Biochemist: The target is a transglycosylase from Eubacteriales, possibly a single domain of it: MEKKFNEEVYRNGSEVVCDACGSVIKHINVKARIIARQAEGFNVTEQYFACQECGKKYTVMIVDHEMQFLIQKRQQVERQIKLHRQIRSRAQTIQRLVTKIEKIKKQQEERMIMLKEQYKEEIES

The starting nanobody, numbered sequentially along its chain, is: EVQLVESGGGLVQAGGSLRLSCVASGITISGNAFAWYRQPPGNERDWVATIDDRGTDYADSVKGRFTVSRDNAKNTLYLQMNSLEPEDTATYYCWDFLEQIWGQGTLVTVSS

Structure prediction before any mutation:
Amino acid sequence: MEKKFNEEVYRNGSEVVCDACGSVIKHINVKARIIARQAEGFNVTEQYFACQECGKKYTVMIVDHEMQFLIQKRQQVERQIKLHRQIRSRAQTIQRLVTKIEKIKKQQEERMIMLKEQYKEEIES
Amino acid sequence: EVQLVESGGGLVQAGGSLRLSCVASGITISGNAFAWYRQPPGNERDWVATIDDRGTDYADSVKGRFTVSRDNAKNTLYLQMNSLEPEDTATYYCWDFLEQIWGQGTLVTVSS
Repeated sequence: MEKKFNEEVYRNGSEVVCDACGSVIKHINVKARIIARQAEGFNVTEQYFACQECGKKYTVMIVDHEMQFLIQKRQQVERQIKLHRQIRSRAQTIQRLVTKIEKIKKQQEERMIMLKEQYKEEIES
Repeated sequence: EVQLVESGGGLVQAGGSLRLSCVASGITISGNAFAWYRQPPGNERDWVATIDDRGTDYADSVKGRFTVSRDNAKNTLYLQMNSLEPEDTATYYCWDFLEQIWGQGTLVTVSS
């Protein structure tokens, strides 16, 4: 995976070769666990999968309060793009929304780098 | 595709008990993290409780009175609410941390 935020690759059935044992992971099963609490009501989660042969864990995403907001904002824009394509809106309207998605994805990538460092010990335990 | 359906809400007198259910489909309760939130009338949603494979956690306002649990065979999350107070009146929602979705909510009204 690019270090880009692209959880769909892991969910939508791309085969991944485990870099620890060489086994092919054919059915990526992403799960979520709580790794910290930022404030009452804002739990930090890790989304991950594991190699079924050797147990090596792969972190897909860390979701804190700000990451959760970015994910929800991206999903809202994605729904808007779907609607505009269904009603055949002008290409410029759709392109502006696509550009907004790209900005949000970049913000998610930047946040993910920070979160991996911040929660390094928690995701390794 | 992933759906959460809450049930079990209703009218109950102060001091009473109620058990809420959240039935999941499209995702397995076992191995994943879930939460209960509540939204009092005219207010924002407040965190109530969280559960994953490693344990549970509770907001201070419900600690000792509410218990979150799950039944993996029924793919169902529960919230047991005891010693209910009028301030517990709210619509209760379950939350799926993986898919980032809410259920439809179930209304709990606690009368004095």

All structures and binding effects here are computed predictions, and none is a laboratory measurement.

What happens in the first round, when the binder's phenylalanine 97 goes to leucine?

Structural biologist: Predicted affinity falls sharply. Phe97, in CDR3, rests on the target's Ile34, Asn43 and Thr45, and with leucine there is no reliable binding pose. A flat ring probably covers this strand surface better than a smaller, branched side chain.

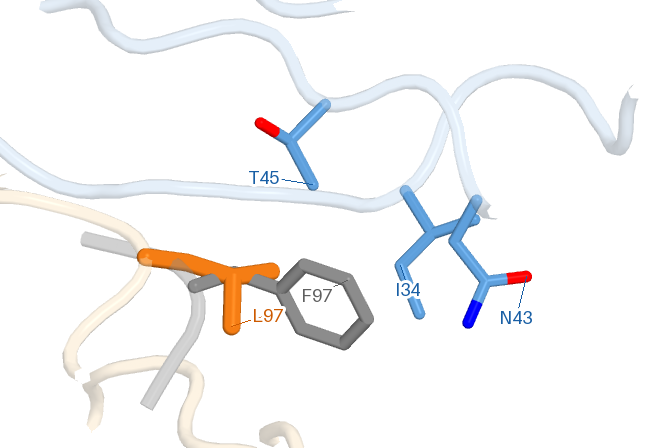
Phenylalanine 97 to leucine near target Ile34, Asn43 and Thr45, with the old side chain gray, the new one orange and target residues blue. In every panel, a dashed line is a polar contact in that particular model; the text goes by what most predictions agree on, which may be fewer bonds.

Biochemist: And next door, leucine 98 to valine?

Structural biologist: That swap lowers predicted affinity, and the pose becomes uncertain. Leu98 touches the target's Val30, Ala32 and Gln47, and its backbone hydrogen-bonds to Gln47. Valine is also hydrophobic, but may be too short to span them.

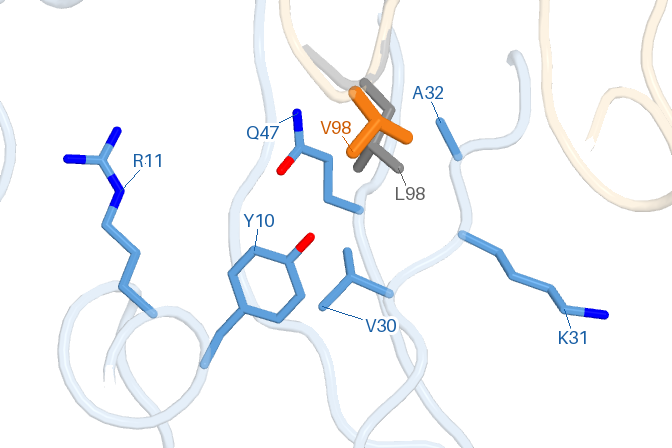
Leucine 98 to valine, with target residues including Val30, Ala32 and Gln47.

Biochemist: What about aspartate 57 to glutamate, in CDR2?

Structural biologist: Predicted affinity rises, so Glu57 enters the baseline. Both acids lie against the target's Arg37 and form a salt bridge with it. The extra carbon may ease that pairing, but the contacts themselves don't explain the gain.

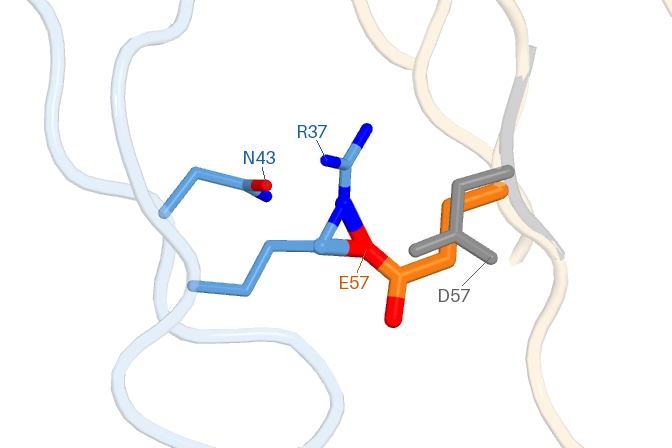
Aspartate 57 to glutamate beside target Arg37 and Asn43.

Biochemist: Suppose aspartate 52 goes to glutamate as well.

Structural biologist: Here predicted affinity falls steeply. Asp52, also in CDR2, sits against the target's Ile34 and hydrogen-bonds to its backbone, while the variant has no dependable pose. A backbone partner has little freedom to move, so a longer acid may overshoot it.

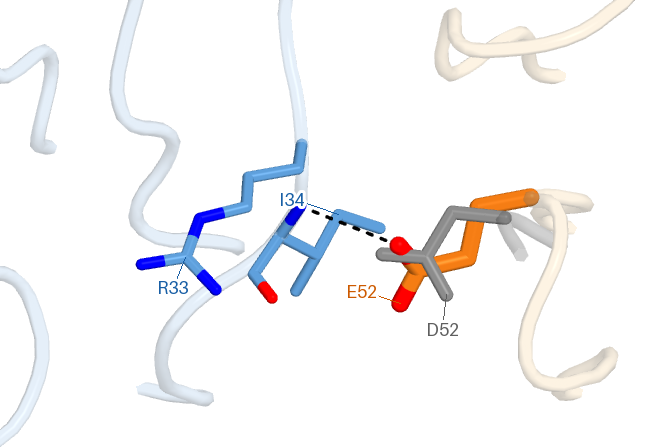
Aspartate 52 to glutamate beside target Arg33 and Ile34.

Biochemist: How does tryptophan 95 to glutamine fare in CDR3?

Structural biologist: There is a large fall in predicted affinity. Trp95 only grazes Gln68 and Gln72 on a target helix, so its contacts hardly account for the uncertain pose that follows. Perhaps the big ring supports the binder's own loop.

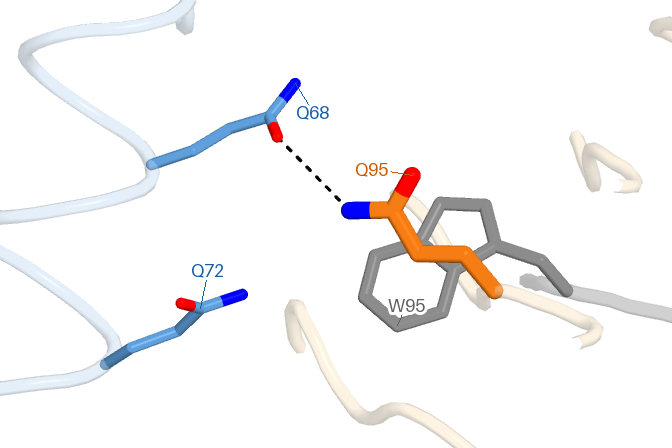
Tryptophan 95 to glutamine near target Gln68 and Gln72.

Biochemist: What does threonine 50 to phenylalanine do in CDR2?

Structural biologist: Predicted affinity falls a long way, and no trustworthy pose emerges. Thr50 meets the target's Ile34 and hydrogen-bonds to its Asn43. Phenylalanine has no hydroxyl for that bond and probably crowds the space.

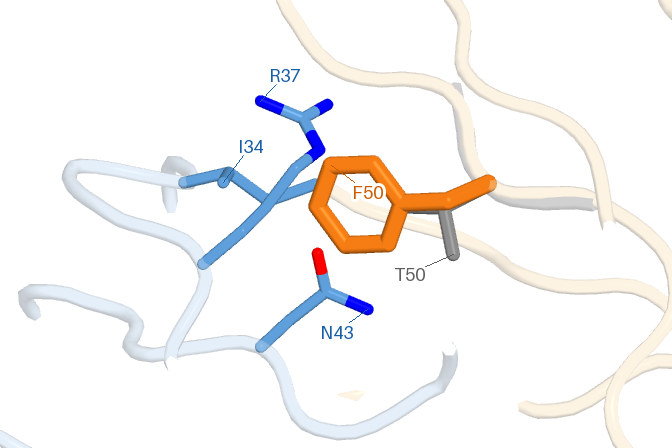
Threonine 50 to phenylalanine, laid onto the earlier pose, with target Ile34, Arg37 and Asn43.

Biochemist: And threonine 50 to leucine?

Structural biologist: Again predicted affinity falls sharply, without a settled pose. Leucine is smaller than phenylalanine but still larger than threonine, and wholly nonpolar. These two swaps can't separate the cost of added bulk from that of the missing hydroxyl.

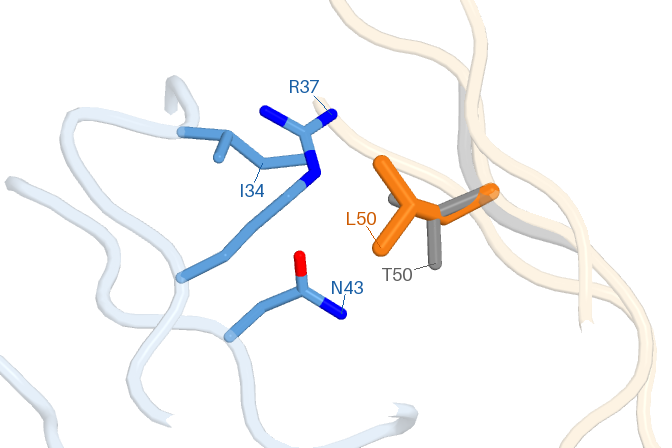
Threonine 50 to leucine, laid onto the earlier pose, with target Ile34, Arg37 and Asn43.

Biochemist: Back in CDR3, what about phenylalanine 97 to tyrosine?

Structural biologist: Predicted affinity holds about level, so Phe97 stays. In this baseline it contacts the target's Asn43 and Thr45. Tyrosine keeps both, reaches Ile34 and adds a hydrogen bond to Asn43. Set beside the leucine result, this suggests the ring is what counts, while the new bond may only repay the cost of taking a hydroxyl out of water.

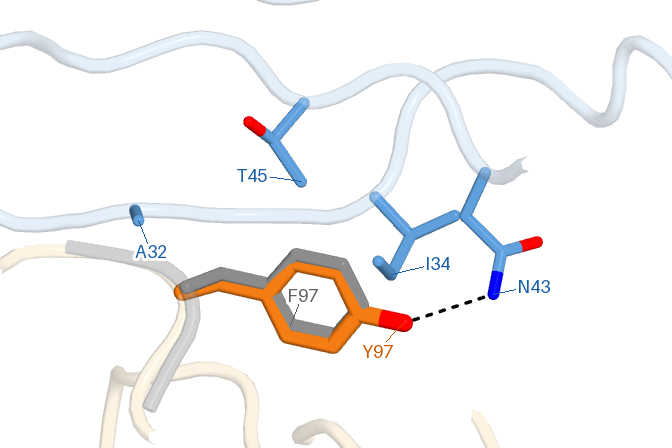
Phenylalanine 97 to tyrosine with target Ala32, Ile34, Asn43 and Thr45.

Biochemist: In CDR1, how does alanine 33 to serine turn out?

Structural biologist: It brings a steep fall in predicted affinity and leaves the pose unresolved. Ala33 makes a backbone-to-backbone hydrogen bond with the target's Ala32 and nestles against its Ile34. Serine could make the same backbone bond, so the likelier problem is a polar group in a snug, nonpolar spot.

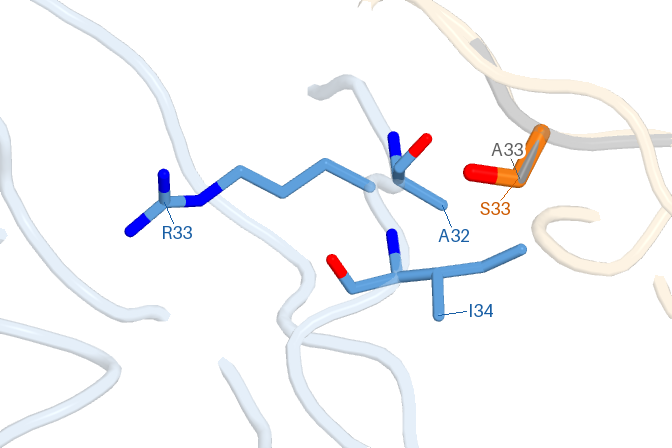
Alanine 33 to serine, laid onto the earlier pose, with target Ala32, Arg33 and Ile34.

Biochemist: What if aspartate 52 goes to leucine?

Structural biologist: Predicted affinity falls heavily, with no credible pose. Leucine is branched like aspartate, but its side chain cannot hydrogen-bond to the backbone of the target's Ile34. Taken with glutamate, that suggests the position needs both short reach and polarity.

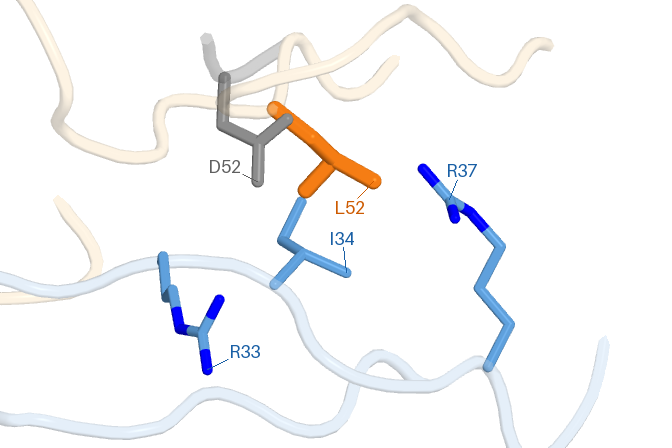
Aspartate 52 to leucine, laid onto the earlier pose, with target Arg33, Ile34 and Arg37.

Biochemist: And glutamate 99 to glutamine, in CDR3?

Structural biologist: Predicted affinity is essentially unchanged, and the baseline keeps Glu99. Its salt bridge to the target's Arg11 disappears, but the Gln99 backbone hydrogen-bonds to the target's Gln75, and the binder's Phe97 picks up Ile34. Either the bridge is worth little or these gains offset it.

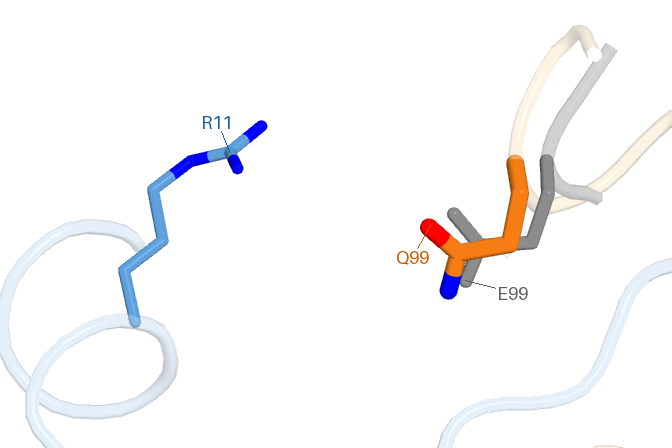
Glutamate 99 to glutamine near target Arg11.

Biochemist: What comes of arginine 54 to lysine, in CDR2?

Structural biologist: A fall in predicted affinity, so Arg54 remains. Both side chains put a positive charge near the target's positive Arg33. Lysine even adds a hydrogen bond to the target's Ile34 backbone, so the contacts leave the loss unexplained.

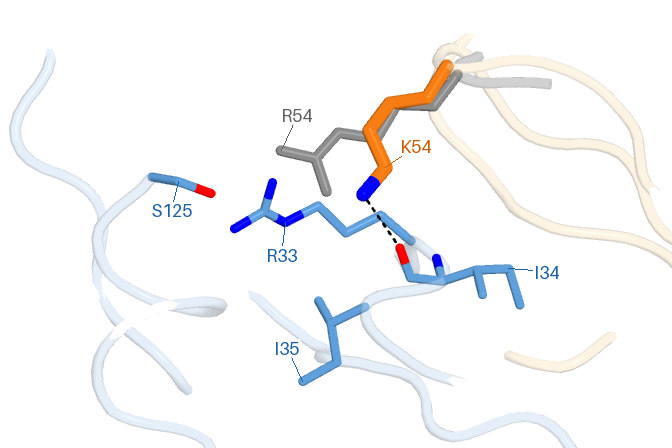
Arginine 54 to lysine with target Arg33, Ile34, Ile35 and Ser125.

Biochemist: Beside it, what about glycine 55 to arginine?

Structural biologist: With that swap predicted affinity rises, and Arg55 joins the baseline. Glycine makes no lasting contact, whereas arginine lies along the target's Ile34 and hydrogen-bonds to its backbone. The gain comes even though the binder's Glu57 loses its packing and salt bridge with the target's Arg37.

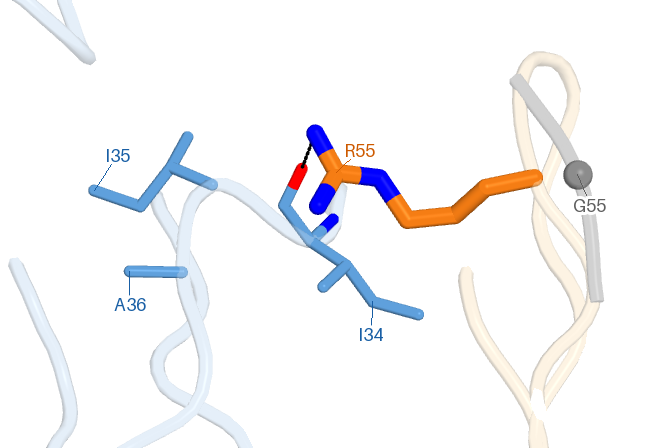
Glycine 55 to arginine beside target Ile34, Ile35 and Ala36.

Biochemist: And glycine 31 to arginine, in CDR1?

Structural biologist: Predicted affinity falls drastically, and the pose is no longer well defined. Gly31 just brushes the target's Lys31, Ala32 and Tyr48. Arginine may be too bulky there or be repelled by that lysine, or the loop may need glycine's flexibility.

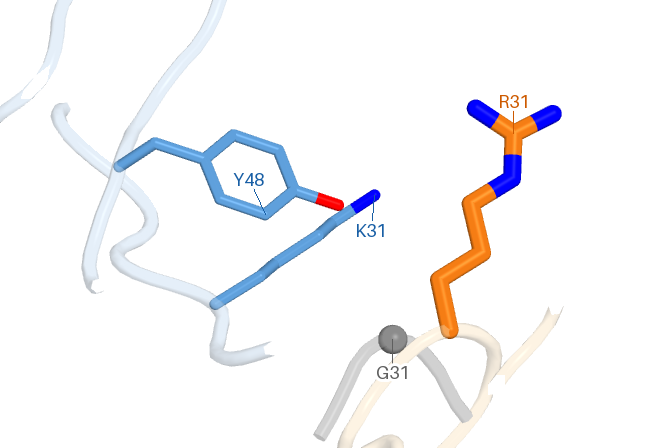
Glycine 31 to arginine near target Lys31 and Tyr48.

Biochemist: What happens when the new arginine 55 goes to serine?

Structural biologist: Predicted affinity barely moves, and Arg55 is kept. Serine gives up the packing and hydrogen bond with the target's Ile34 and has no persistent contact of its own. So those contacts probably don't explain the earlier gain, which may instead come from replacing glycine and steadying the loop.

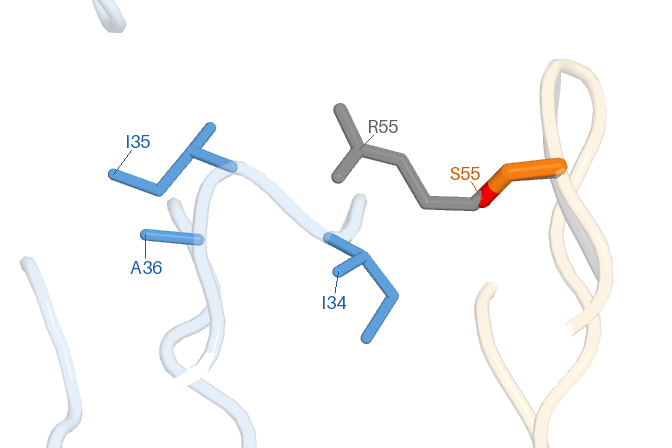
Arginine 55 to serine beside target Ile34, Ile35 and Ala36.

Biochemist: How about glutamine 100 to phenylalanine, in CDR3?

Structural biologist: Predicted affinity rises, and Phe100 goes into the baseline. Gln100 touches the target's helical Gln68 and Ile71. The ring keeps both and extends to Val63 and Gln72, plausibly burying more nonpolar surface. Meanwhile the binder's Thr50 loses its hydrogen bond to the target's Asn43, which hints that bulk was the problem in the swaps at position 50.

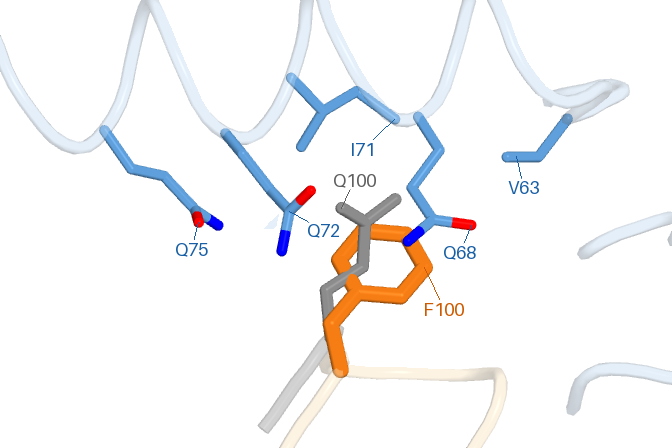
Glutamine 100 to phenylalanine with target Val63, Gln68, Ile71, Gln72 and Gln75.

Biochemist: Which design comes out best overall?

Structural biologist: The one carrying Arg55, Glu57 and Phe100. Its predicted affinity is far above the start's, and its interface is modelled with confidence. There, Arg55 lies on the target's Ile34 and Ile35, while Glu57 rests against the target's Arg37 and hydrogen-bonds to its Asn43.

Its sequence is: EVQLVESGGGLVQAGGSLRLSCVASGITISGNAFAWYRQPPGNERDWVATIDDRRTEYADSVKGRFTVSRDNAKNTLYLQMNSLEPEDTATYYCWDFLEFIWGQGTLVTVSS

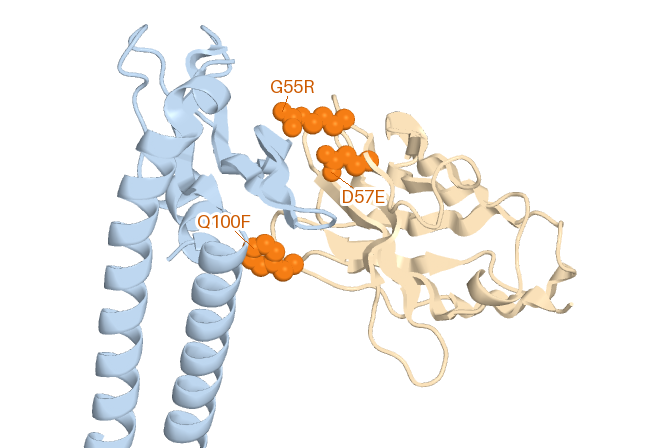
The whole final complex, with the target pale blue, the binder pale orange and side chains that differ from the start as orange spheres.

Biochemist: So what does this target want from a binder?

Structural biologist: The predictions favor a close fit along the target's strand from Lys31 to Ile35, centered on Ile34. On the binder, that means a small nonpolar Ala33, a compact Thr50 and a short Asp52 to bond with the target's backbone, with glycine kept at 31. In CDR3 they favor an aromatic ring at 97 over the target's Asn43 and Thr45, leucine's reach at 98, tryptophan at 95, and phenylalanine at 100 against the target's Val63 and Ile71.

In CDR2, they prefer glutamate to aspartate at 57, arginine to lysine at 54, and arginine to glycine at 55, where serine does about as well. They disfavor added bulk at 31, 50 and 52, a hydroxyl at 33, and smaller side chains at 95, 97 and 98. An extra hydrogen bond is no guarantee of higher predicted affinity.